# Side-chain replacements in a minibinder against a Knr4/Smi1-like protein

The target is a Knr4/Smi1-like domain-containing protein from Pseudomonadota.

Target sequence: MKNSISDLINKNILDGSEVVISGEVNKEFVKKAESMLGVSFPPSYSSFIEKFGSIEIDNRSFAGLFENEVGQDGDVVSFTLFQREDVGLPNKYIALDFQDGDYLLCIDTSIVNNENEYPVVLVNPDSLESHKVNDSFYDYITEYLDA

Starting binder sequence: MRYEIAIDDYSNERGDVIRIRIYRYRRGDETKVLLAAQQHRLTIEVLERLRARARELGADPEVEAEIEAALARLR

All structures and binding effects described here are computed, not measured.

## Step 1: I22L

I22L, in the binder's second strand, is predicted to destabilize the complex. Neither isoleucine nor leucine touches the target consistently, so the contacts offer no explanation, although β-branched isoleucine generally suits a strand better. The starting design remains the running best.

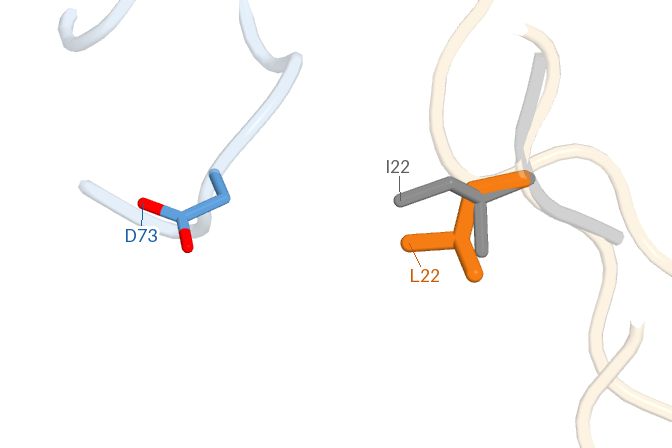
I22L near target Asp73, with the old side chain in gray, the new one in orange and the target in blue. In every panel, a dashed line is a polar contact in that particular model; the description keeps to bonds found in a majority of the models.

## Step 2: K32R

K32R, in the third strand, leaves predicted stability essentially unchanged. Both positively charged side chains pair with target Glu18 and lie against Val20, so arginine appears to add nothing. Lys32 stays.

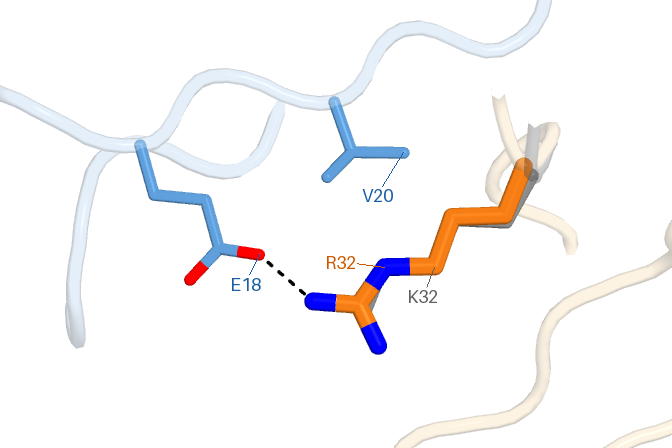
K32R with target Glu18 and Val20.

## Step 3: A36M

A36M, further along that strand, is predicted to stabilize the complex strongly. Alanine hardly reaches the target loop at Asp73 and Gly74, whereas methionine rests against both residues. Binder Gln38 also gains packing and a hydrogen bond at the Gly74 backbone, and binder Arg53 bonds to the Asp73 backbone. The longer side chain probably fills space beside this loop. This variant becomes the running best.

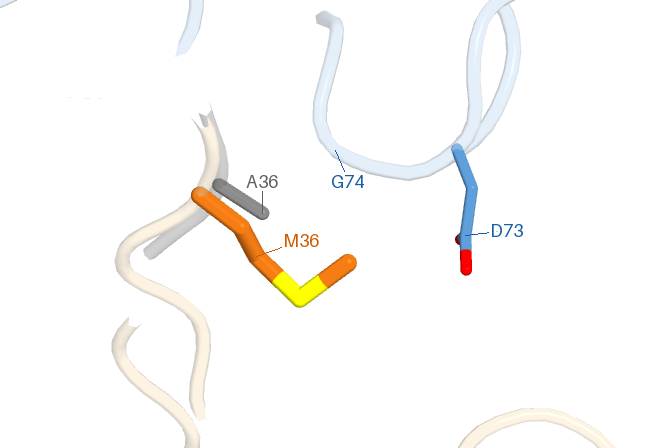
A36M with target Asp73 and Gly74.

## Step 4: Q38H

The third-strand replacement Q38H is predicted to destabilize the complex strongly. Histidine preserves glutamine's hydrogen bond to target Gly74 and its packing against Gly74 and Phe79, so the local contacts do not explain the result. Elsewhere, binder Leu34, Leu35 and Arg53 lose contacts with target Ile21, Phe66 and Asp73, respectively, while binder Tyr10 and Arg19 gain packing. The strand may sit less well in this background, and Gln38 is retained.

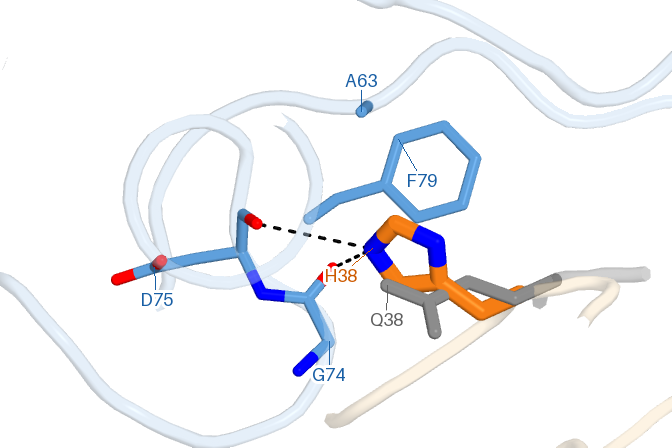
Q38H with target Ala63, Gly74, Asp75 and Phe79.

## Step 5: Y10G, V33I, H40L and I44V

Together, Y10G, V33I, H40L and I44V are predicted to destabilize the complex. Glycine removes the first strand's faint contact at position 10 with target Asp100 and Gly101, and binder Asn12 and Arg14 lose hydrogen bonds to Asp102. Ile33 still meets target Ser22, Leu40 still meets Phe79 and Phe82, and helical position 44 has no lasting target contact. Glycine may loosen the strand, but no replacement is isolated here and none is kept.

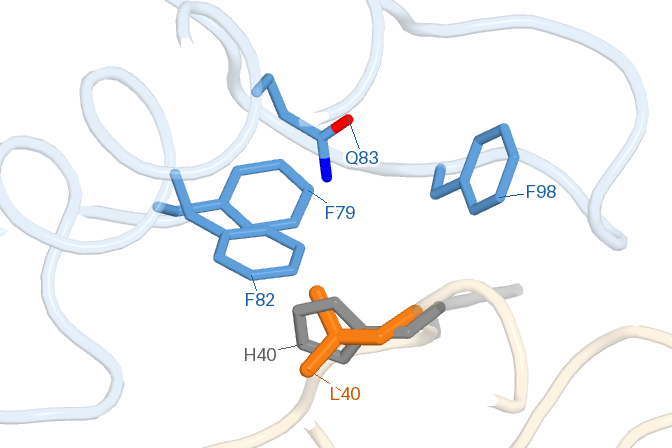
H40L with target Phe79, Phe82, Gln83 and Phe98.

## Step 6: Q39N

Shortening a third-strand side chain with Q39N is predicted to stabilize the complex. Both amides lie against target Phe98 and hydrogen-bond to its backbone. Nearby, binder Asn12 switches its hydrogen bond from target Asp102 to the Gly101 backbone, and binder Arg14 gains contacts with Asn124 and Pro125, although binder Arg21 loses packing against Glu56. The shorter amide may let this edge of the binder settle more favorably. The variant becomes the running best.

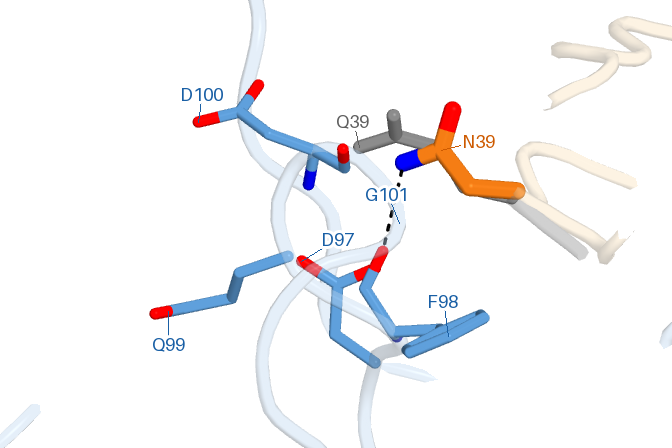
Q39N with target Asp97, Phe98, Gln99, Asp100 and Gly101.

## Step 7: V33I

On its own, V33I has no appreciable effect on predicted stability. Both β-branched residues suit the third strand and touch target Ser22, and the extra carbon finds no new partner. Val33 is retained.

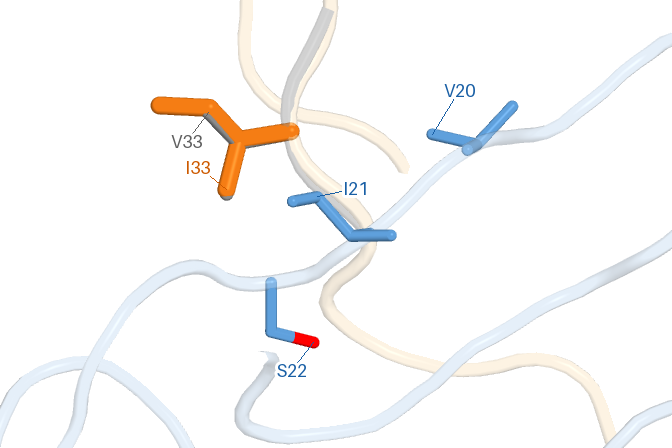
V33I with target Val20, Ile21 and Ser22.

## Step 8: K32Y

With K32Y, the complex is predicted to be about as stable as the running best. Tyrosine gives up the salt bridge to target Glu18 and only grazes Val20 and Ile21. Binder Arg19 gains a hydrogen bond to target Ser61, and binder Arg41 exchanges Asp126 for Asp86 as its salt-bridge partner. The Glu18 pairing thus appears dispensable, but the replacement is not adopted.

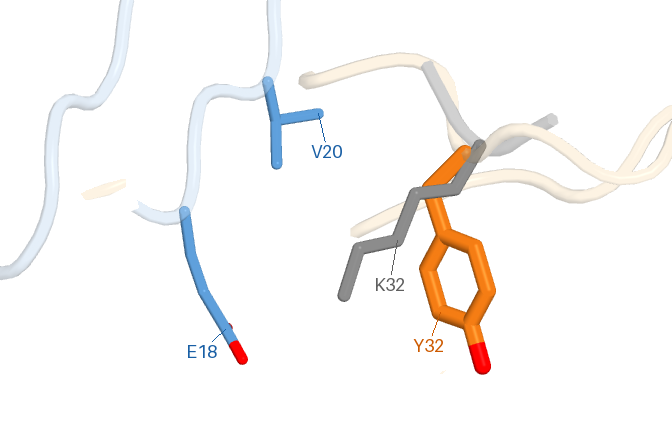
K32Y with target Glu18 and Val20.

## Step 9: V33Q, L35K, A37L and H40M

The third-strand combination V33Q, L35K, A37L and H40M is predicted to destabilize the complex strongly. Gln33 adds hydrogen bonds to target Ser22 and Glu67, and Met40 still meets Phe79 and Phe82. However, Lys35 trades packing against Phe66 for a salt bridge to Glu67, and position 37 loses its backbone hydrogen bond to Ser61. Binder Leu34 and Gln38 also lose hydrogen bonds. The new polar contacts seem not to compensate for a disturbed strand, though no single replacement can be blamed. All are discarded.

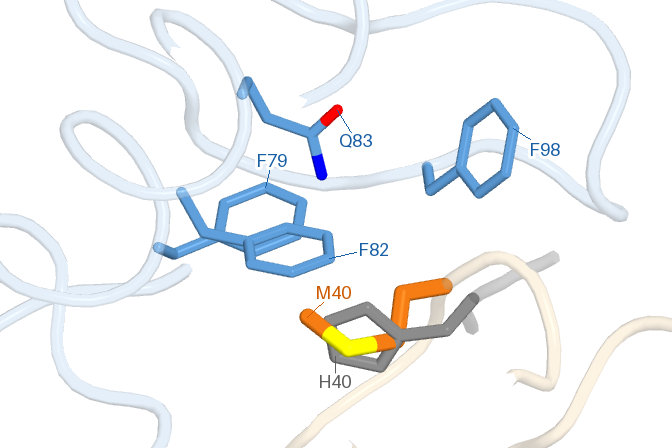
H40M with target Phe79, Phe82, Gln83 and Phe98.

## Step 10: R49Y

R49Y, in the binder's helix, is predicted to destabilize the complex strongly. Arginine lies against target Phe82, while the tyrosine variant yields no reliable binding arrangement. A rigid ring may be unable to reproduce the fit of the long, flexible side chain. Arg49 stays.

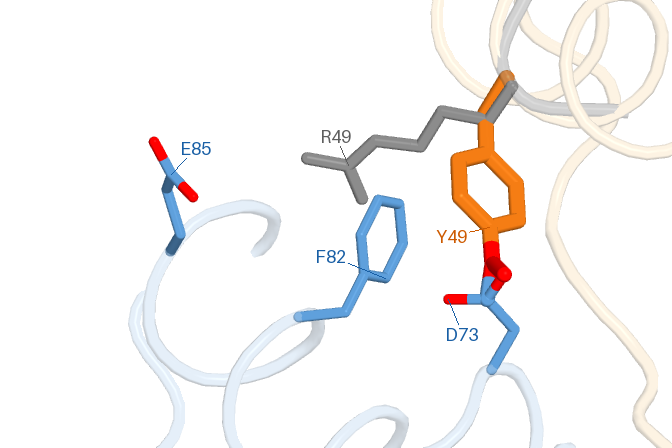
R49Y with target Asp73, Phe82 and Glu85.

## Step 11: N39E

The replacement N39E is predicted to destabilize the complex. Glutamate still touches target Phe98 but loses the hydrogen bond to its backbone and brings a negative charge close to Asp97. The contacts that binder Asn12 and Arg14 gained in step 6 also disappear. This acidic loop probably prefers a neutral hydrogen-bond donor, and Asn39 is kept.

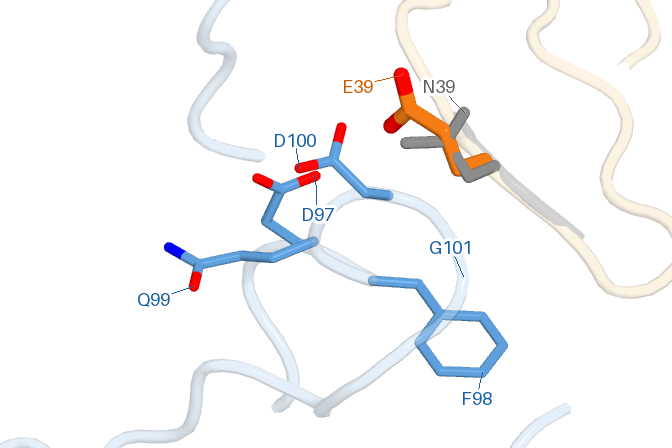
N39E with target Asp97, Phe98, Gln99, Asp100 and Gly101.

## Step 12: L35A

L35A is predicted to destabilize the complex strongly. Leucine rests against target Phe66, and with alanine the binder cannot be placed with confidence. A methyl group is probably too small to cover the ring, consistent with the loss of this packing in step 9. Leu35 stays.

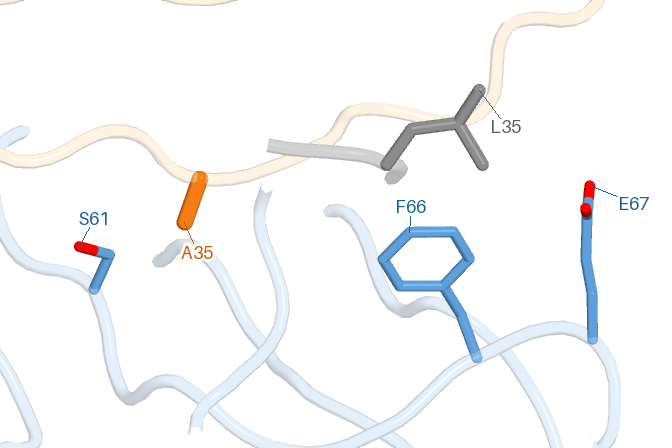
L35A laid onto the earlier design's pose, with target Ser61, Phe66 and Glu67.

## Step 13: L34Y

At the neighboring position, L34Y is predicted to destabilize the complex strongly. Leucine nestles among target Val20, Ile21, Ser54, Ile55 and Glu56, while its backbone hydrogen-bonds to Ile21 and Ser22. No dependable model of the complex emerges with tyrosine, whose larger ring and hydroxyl may not fit this enclosed site. Leu34 is retained.

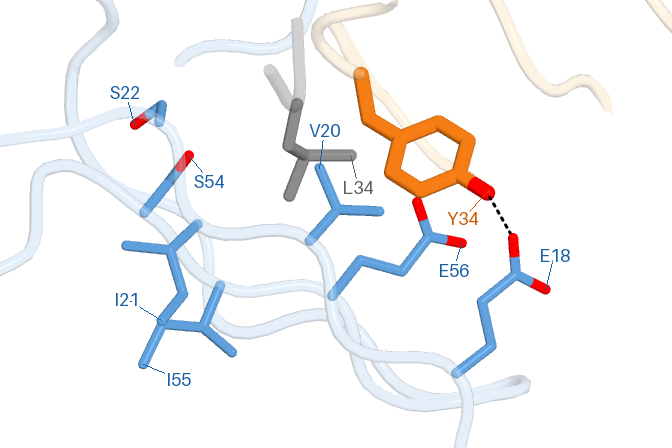
L34Y with target Glu18, Val20, Ile21, Ser22, Ser54, Ile55 and Glu56.

## Step 14: R49V

R49V is predicted to destabilize the complex strongly. Valine loses arginine's contact with target Phe82 and only brushes Asp73, while binder Asn12, Arg14 and Leu34 also lose contacts. Since tyrosine is disfavored too, this position may need arginine's reach and flexibility, or its positive charge near an acidic surface. Arg49 remains.

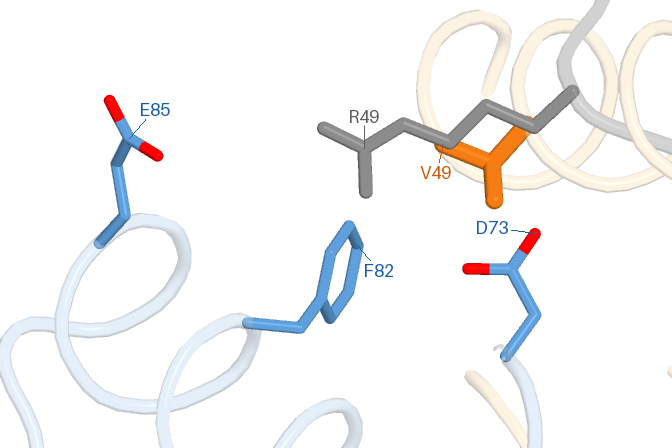
R49V with target Asp73, Phe82 and Glu85.

## Step 15: T31E, V33I, Q38H and H40Y

Combined in the third strand, T31E, V33I, Q38H and H40Y are predicted to stabilize the complex. Position 31 stays clear of the target, and Ile33 still touches Ser22. His38 keeps the contacts with target Gly74 and Phe79 and adds packing against Gly74, while binder Arg19 gains a hydrogen bond to Ser61. Tyr40 replaces histidine against Phe79 and Phe82, where a larger aromatic face could be useful.

The gain cannot be assigned to any one replacement. V33I alone makes no appreciable difference, and Q38H is strongly unfavorable in step 4, so the effect of His38 appears to depend on its surroundings. All four are carried into the running best.

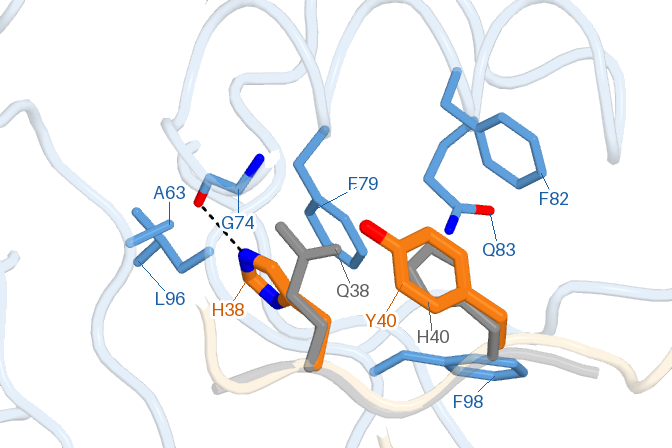
Q38H and H40Y with target Ala63, Gly74, Phe79, Phe82, Gln83, Leu96 and Phe98.

## Step 16: M36F

Predicted stability is about the same after M36F. Phenylalanine covers target Asp73 and Gly74 as methionine does. Binder His38 gains packing against target Ala63, while binder Arg19 loses its hydrogen bond to Ser61. Nonpolar bulk seems to matter more here than exact shape, and Met36 stays.

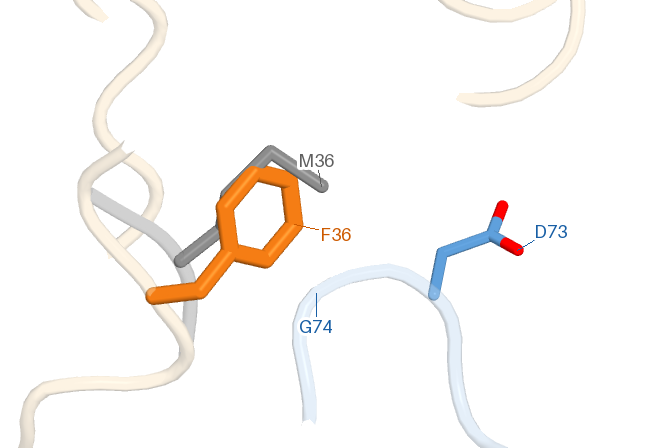
M36F with target Asp73 and Gly74.

## Step 17: R19Y, L35D, H38I and N39P

R19Y, L35D, H38I and N39P together are predicted to destabilize the complex strongly. The variant has no trustworthy bound model, so only chemistry suggests reasons. In the second strand, Tyr19 cannot reproduce arginine's salt bridge to target Glu56. Asp35 puts a charge where leucine meets Phe66, Ile38 and Pro39 lack side-chain donors for the Gly74 and Phe98 backbones, and proline may distort the third strand. These effects cannot be separated, and none of the replacements is kept.

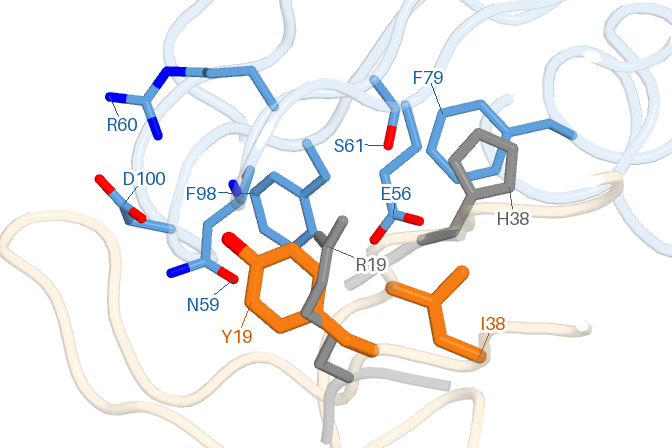
R19Y and H38I laid onto the earlier design's pose, with target Glu56, Asn59, Arg60, Ser61, Phe79, Phe98 and Asp100.

## Final design

The best design overall comes from step 15 and carries T31E, V33I, A36M, Q38H, Q39N and H40Y. Its interface is modelled with confidence, and its complex is predicted to be much more stable than that of the starting design.

Final binder sequence: MRYEIAIDDYSNERGDVIRIRIYRYRRGDEEKILLMAHNYRLTIEVLERLRARARELGADPEVEAEIEAALARLR

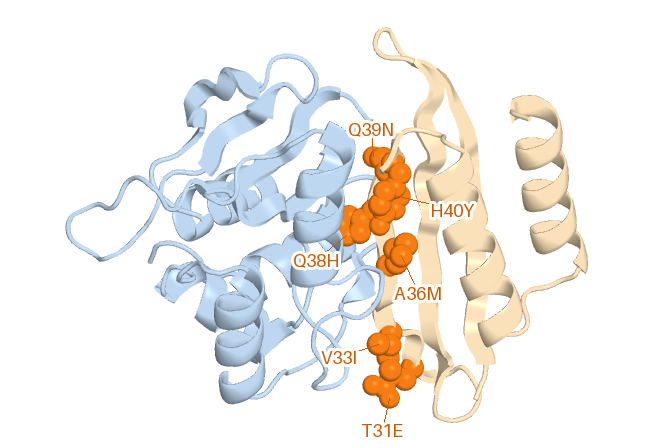
The final complex, with the target in pale blue, the binder in pale orange and side chains that differ from the start as orange spheres.

## What the predictions favor

The predictions favor an interface built on the binder's third strand, with backbone hydrogen bonds to target Ile21, Ser22 and Ser61. They favor leucine at binder position 34 in the site around target Ile21 and Ile55, leucine at 35 against Phe66, and a large nonpolar residue at 36 over Asp73 and Gly74. Position 39 does best with a short, neutral amide that bonds to the Phe98 backbone.

The target's Phe79 and Phe82 are covered by binder His38, Tyr40, Val46 and Arg49. Arginine is preferred at 49, whereas His38 and Tyr40 are supported only as part of a combination. Binder arginines 14, 19, 21, 24 and 41 complement the acidic surface, although their individual contributions are untested. Positions 32 and 33 tolerate some variation.

The changes to avoid are tyrosine at 34, alanine and probably charged residues at 35, a negative charge at 39, and tyrosine or valine at 49. Even without a direct target contact, isoleucine is favored over leucine at 22.